Researcher: The target is competence protein ComFB from unclassified Spirochaetota.

Target sequence: MGLEDKYDLEKLRNRTMELVLKKIEKLMEERDDFCKCENCILDLVAYTLNHVKPFYMTSLLGPLDGGKKEKRIELEIDLAIKGGLKRIKEHPHHEDNKNISKYD

Starting minibinder: NPDDDTVELLVEEVDEADQAIAAGDTNYEWYVNIYEFAYDIISKNFDRFLANASSPAMVRLTRSGRRSAKRSLRRVRRLLARAQ

Structure prediction before any mutation:
């Protein structure tokens, strides 16, 4: 009987991850200078998440401090994305299979 | 003051990266990204950060922060080249 059987773990949120996903989605809407295939995007997301500090919380009613702490997290996300875009450009993960990579 | 906050945060990132390298961390590609990020933002916004600085101490920090980021960037690029 694991923790997920005893408790509703969906109430546990990684706020930083939520911000990263939202920002990368917006980046995909606004820019066309990077590959948007599934594997490259997953690599971008993974790289970004591995280079930001997680912020776990159990409620969305306690937002991040709107001052210096929130600005730091935003800067760290931008920095991680810069590194991730550089990584996927230098090490693309286009699948050489017939179902995915032929489009991008 | 949001411009002072940005300068202070970027200087902190550079200092933390410097300390990590001094402590033996070899993730040089990541630290290149940090130093480039800090240097680019401070350089591109330099006149604005100086004009909006809340104090002479913040003017000095903005000037010294730009120099430090550039110096650290040069150093870490050399470390990265030797590690390859």
């Amino acid at each position: 009987m694991g923790l997920e059987d005893k408790y509703d773990l969906e109430k546990l949120r990684n706020r930083t991850m939520e911000l990263v996903l939202k920002k990368i989605e917006k980046l995909m809407e606004e820019r066309d200078d990077f590959c948007k295939c599934e594997n490259c995007i997953l690599d971008l997301v993974a790289y970004t998440l591995n280079h930001v500090k997680p912020f776990y919380m159990t409620s969305l009613l306690g937002p991040l401090d709107g001052g210096k702490k929130e600005k730091r997290i935003e800067l760290e996300i931008d920095l991680a994305i810069k590194g991730g875009l550089k990584r996927i450009k230098e090490h693309p993960h286009h699948e050489d299979n017939k179902n995915i990579s032929k489009y991008d | 003051n949001p411009d002072d906050d940005t300068v202070e945060l970027l200087v902190e990132e550079v200092d933390e990266a410097d300390q990590a390298i001094a402590a033996g961390d070899t993730n040089y590609e990541w630290y290149v990204n940090i130093y480039e990020f800090a240097y680019d933002i401070i350089s591109k916004n330099f006149d604005r950060f100086l004009a909006n600085a809340s104090s002479p101490a913040m003017v000095r920090l903005t000037r010294s922060g730009r120099r430090s980021a550039k110096r650290s960037l040069r150093r870490v690029r050399r470390l990265l080249a030797r590690a390859q």

Modeller: All structures and outcomes here are computed predictions, untested by experiment.

Researcher: What does Asp5→Ile do in the binder's first helix?

Modeller: It is predicted to weaken binding. Asp5 only grazes target Lys71, and the variant cannot be placed reliably on the target. Losing a negative charge near that lysine may be the cost.

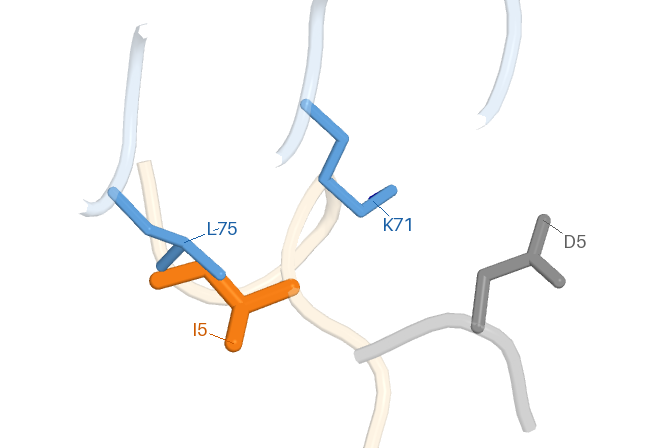
Asp5→Ile overlaid on the parent's pose, with the old side chain gray, the new one orange, and target Lys71 and Leu75 blue. Dashes in these pictures mark polar contacts in a single prediction; the discussion ignores those that don't recur across predictions.

Researcher: And Glu36→Trp, in the second helix?

Modeller: That is predicted to weaken binding greatly. Glu36 forms a salt bridge with target Lys82, which a bulky, uncharged ring cannot replace. No dependable binding arrangement emerges.

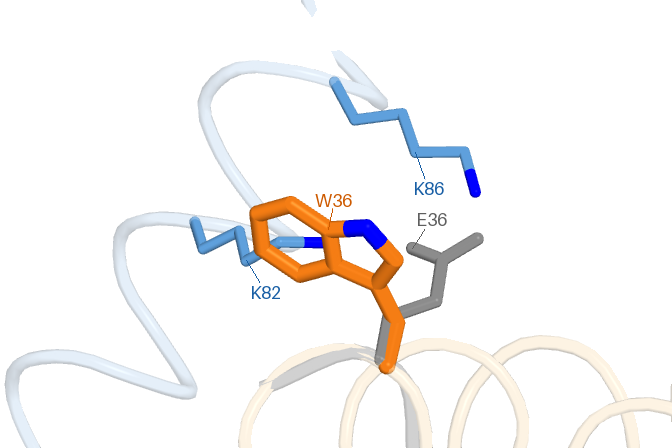
Glu36→Trp overlaid on the parent's pose, with target Lys82 and Lys86.

Researcher: What about Thr6→Glu in the first helix?

Modeller: Binding is predicted to weaken. Thr6 hydrogen-bonds to target Lys71. Glutamate could in principle pair with that lysine, but the variant's placement is uncertain, so perhaps the longer side chain fits poorly.

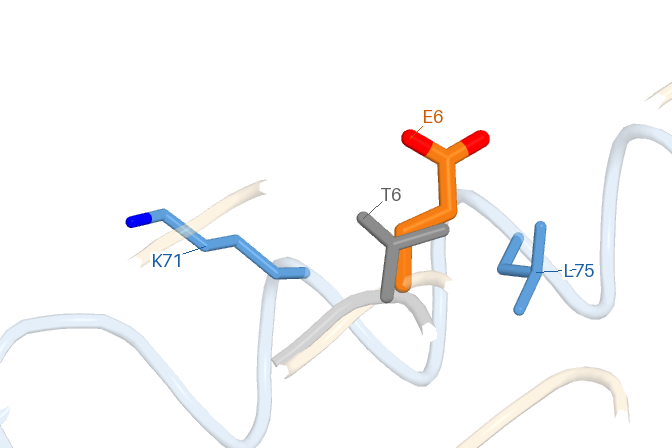
Thr6→Glu with target Lys71 and Leu75.

Researcher: How does Glu36→Ala fare?

Modeller: It is predicted to weaken binding sharply, leaving no convincing complex. Alanine gives up the bridge to target Lys82 without adding bulk, which suggests that tryptophan's size is not the whole problem at this position.

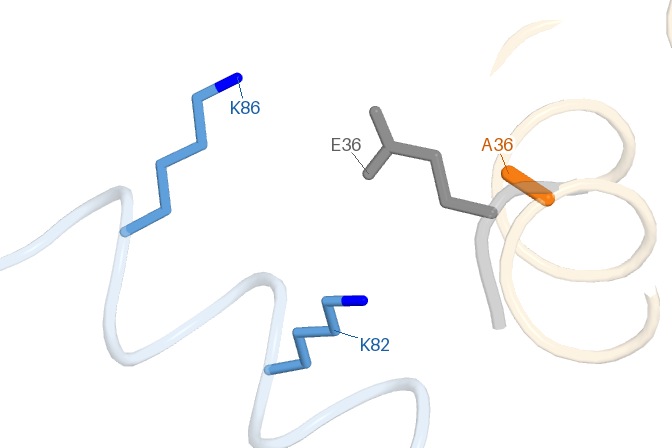
Glu36→Ala with target Lys82 and Lys86.

Researcher: What happens with Trp30→Val in the second helix?

Modeller: The prediction is much weaker binding. Trp30 lies against target His51, Leu79 and Ala80, whereas the variant has no well-defined position. Valine is probably too small to cover that patch.

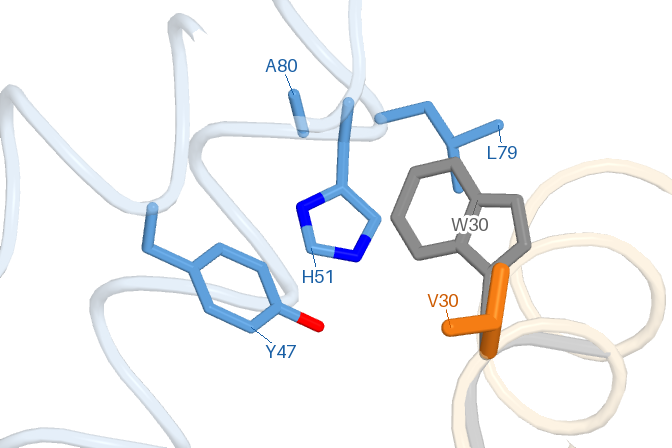
Trp30→Val overlaid on the parent's pose, with target Tyr47, His51, Leu79 and Ala80.

Researcher: And Leu9→Asp in the first helix?

Modeller: This substitution is predicted to weaken binding. Leu9 nestles among target Lys71, Arg72 and Leu75, and with aspartate the docking becomes unreliable. Lysine and arginine have long hydrocarbon stems, so this spot may favor nonpolar packing despite the nearby positive charges.

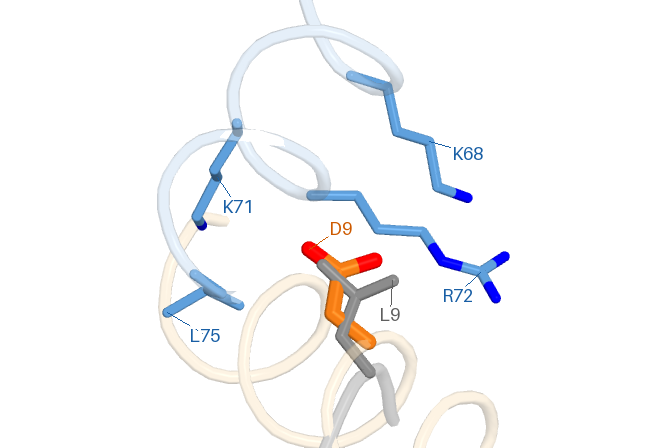
Leu9→Asp with target Lys68, Lys71, Arg72 and Leu75.

Researcher: What does Pro2→Ile do in the N-terminal loop?

Modeller: It is predicted to strengthen binding, and this variant becomes the parent sequence. Pro2 just brushes target Lys71, while Ile2 makes no lasting contact. Elsewhere, binder Glu13 now rests against target Glu76, but these contacts do not explain the gain.

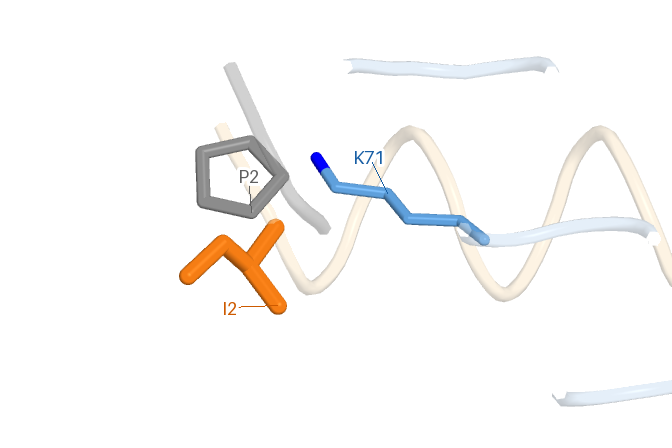
Pro2→Ile with target Lys71.

Researcher: How about Val59→Ala in the third helix?

Modeller: Predicted binding is essentially unchanged, and the parent sequence keeps valine. Neither residue steadily touches the target, consistent with a position outside the interface.

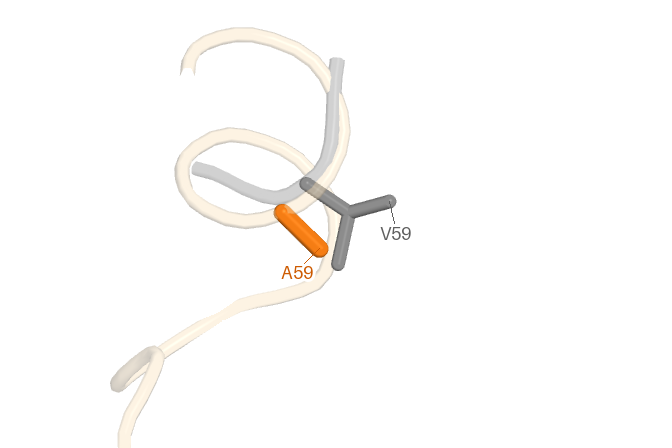
Val59→Ala, with no target residue near enough to show.

Researcher: What follows from Glu12→Leu in the first helix?

Modeller: Binding is predicted to weaken substantially. In the parent sequence, Glu12 forms salt bridges with target Lys68 and Arg72, while leucine finds no steady partner. Binder Asn33 gains hydrogen bonds to target Lys82 and the backbone of target Leu79, apparently too little to compensate.

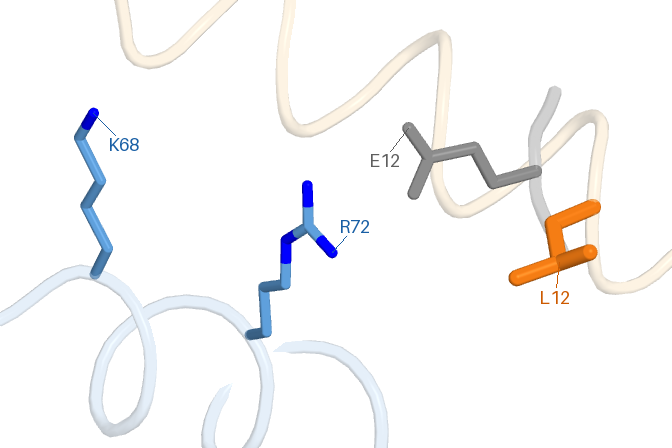
Glu12→Leu with target Lys68 and Arg72.

Researcher: And Glu36→Leu?

Modeller: It is predicted to weaken binding severely, with no trustworthy placement. Here Glu36 only skims target Lys82 and Lys86, so a lost salt bridge is an incomplete explanation. A nonpolar side chain may be poorly suited to sitting near their charged tips.

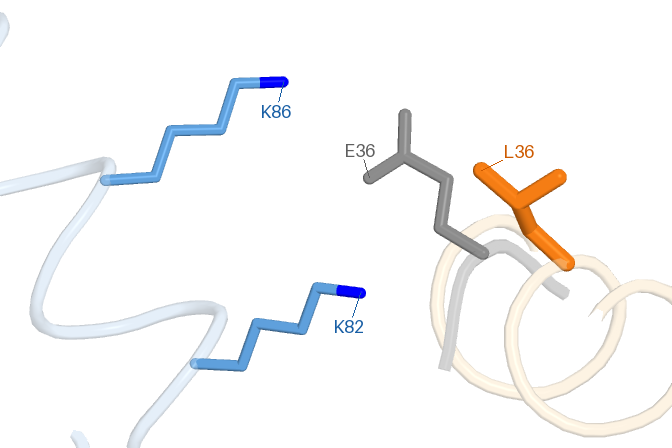
Glu36→Leu with target Lys82 and Lys86.

Researcher: What about Leu10→Met in the first helix?

Modeller: Much weaker binding is predicted. Leu10 sits against target Leu75, and the variant's contacts cannot be assigned with confidence. Methionine is also hydrophobic, so leucine's branched, less flexible shape may be what matters.

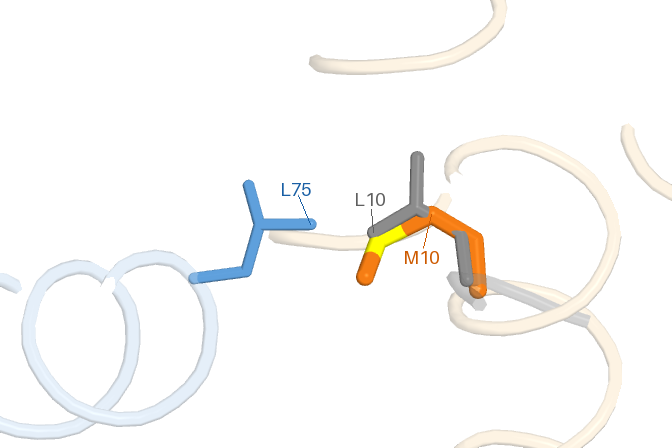
Leu10→Met with target Leu75.

Researcher: How does Ile34→Val fare in the second helix?

Modeller: It is predicted to strengthen binding and joins Ile2 in the parent sequence. Valine is one carbon smaller and keeps isoleucine's contact with target Leu79, while binder Asp5 gains packing against target Lys68. The smaller residue may let the helices settle differently, though the local contacts give no clear cause.

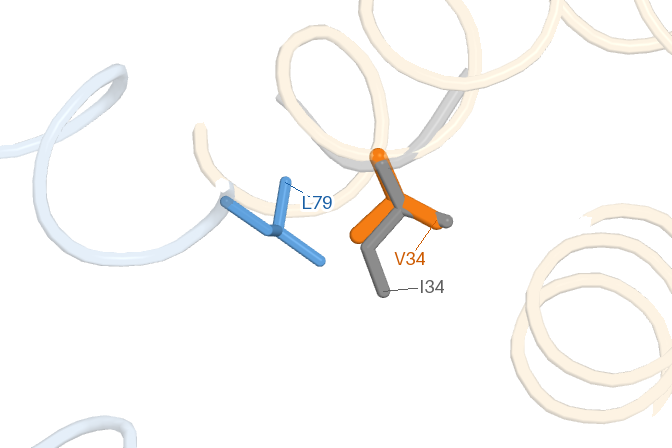
Ile34→Val with target Leu79.

Researcher: And Glu13→Met in the first helix?

Modeller: Binding is predicted to strengthen, so this is carried forward too. Glu13 forms a salt bridge with target Arg72 but also lies near the like charge of target Glu76. Methionine packs against that arginine instead, plausibly relieving the repulsion. Elsewhere, binder Glu36 gains a bridge to target Lys86, and binder Trp30 loses contact with target Tyr47.

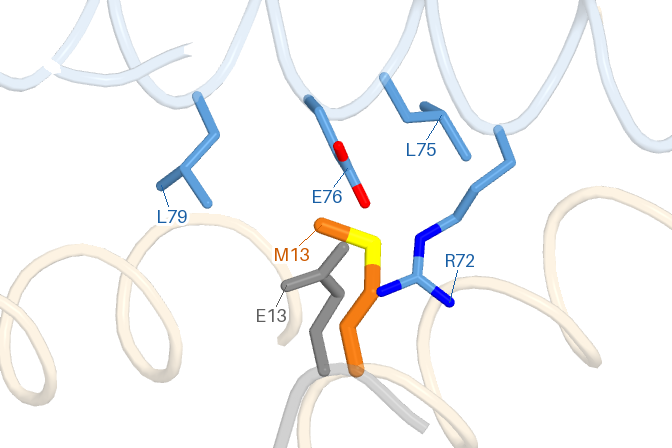
Glu13→Met with target Arg72, Leu75, Glu76 and Leu79.

Researcher: What does Glu36→Gln do?

Modeller: It is predicted to leave binding about the same, so glutamate stays. The bridges to target Lys82 and Lys86 disappear, as do those from binder Asp3 and Asp5 to target Lys71, and glutamine holds no steady contact. Set beside tryptophan, alanine and leucine, this suggests that polarity and shape matter more than charge here, although those variants have different parent sequences.

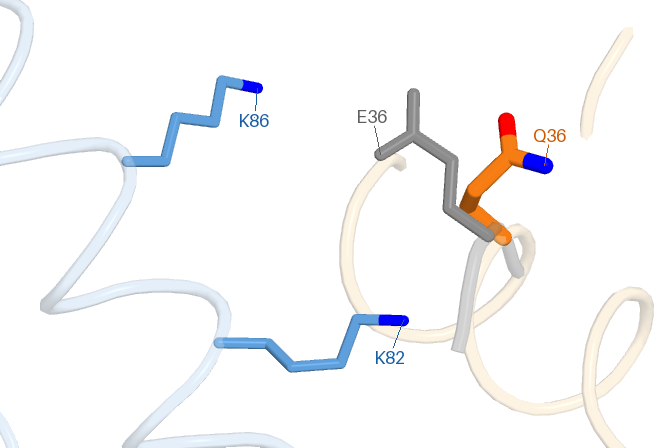
Glu36→Gln with target Lys82 and Lys86.

Researcher: How about Glu16→Ala in the first helix?

Modeller: Predicted binding holds roughly level, and the substitution is not kept. Alanine loses the salt bridge to target Arg72, and binder Met13 stops packing there too. The bridge seems dispensable, perhaps because binder Glu12 also pairs with that arginine.

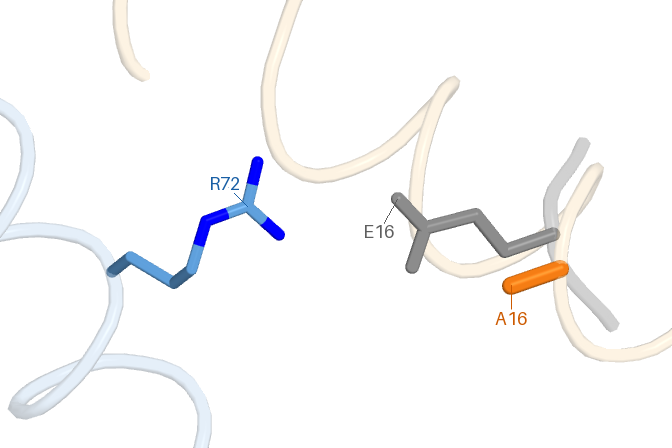
Glu16→Ala with target Arg72.

Researcher: What happens with Phe37→Trp in the second helix?

Modeller: It is predicted to weaken binding greatly. Phe37 contacts target Leu75, Asp78, Leu79 and Lys82, and tryptophan keeps all but Leu75. Binder Leu10 also loses that leucine, while binder Asn33 and Glu36 lose their links to target Lys86. The larger ring probably displaces its neighbors, and the parent sequence retains phenylalanine.

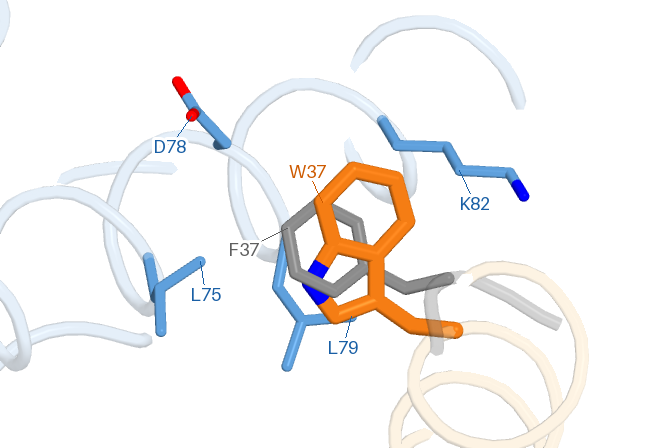
Phe37→Trp with target Leu75, Asp78, Leu79 and Lys82.

Researcher: Which design ranks best overall?

Modeller: The one carrying Pro2→Ile/Glu13→Met/Ile34→Val. It is predicted to bind far more strongly than the starting design, with a confidently modelled interface.

Its sequence: NIDDDTVELLVEMVDEADQAIAAGDTNYEWYVNVYEFAYDIISKNFDRFLANASSPAMVRLTRSGRRSAKRSLRRVRRLLARAQ

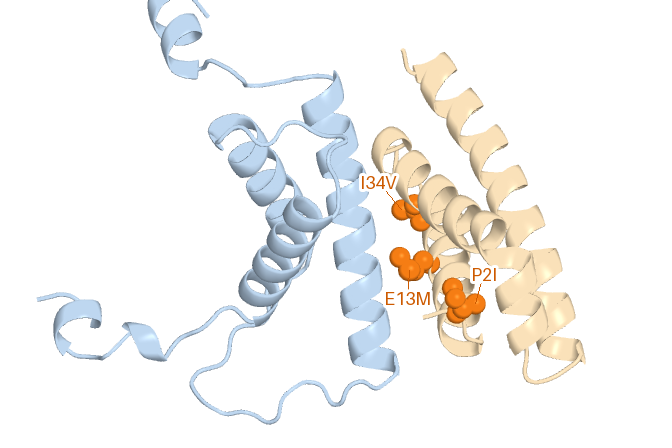
The final complex, with the target pale blue, the binder pale orange, and the side chains changed by Pro2→Ile/Glu13→Met/Ile34→Val as orange spheres.

Researcher: So what does this target want from a binder?

Modeller: The predictions favor a closely fitted hydrophobic center. Binder Leu9, Leu10 and Phe37 cover target Leu75, while binder Trp30, Val34 and Phe37 surround target Leu79. That means leucines at binder positions 9 and 10, a large aromatic at 30, valine over isoleucine at 34, and phenylalanine at 37.

Around that center, they favor polar partners for the target's lysines and arginine: binder Asp5, Thr6 and especially Glu12, with glutamate or glutamine at 36. Binder position 13, near target Glu76, does better with neutral methionine, and position 2 with isoleucine, for unclear reasons.

They argue against nonpolar replacements at binder positions 5, 12 and 36, acids at 6 and 9, and a small residue at 30. Even the conservative Leu10→Met and Phe37→Trp carry large predicted costs, so shape appears to count as much as hydrophobicity.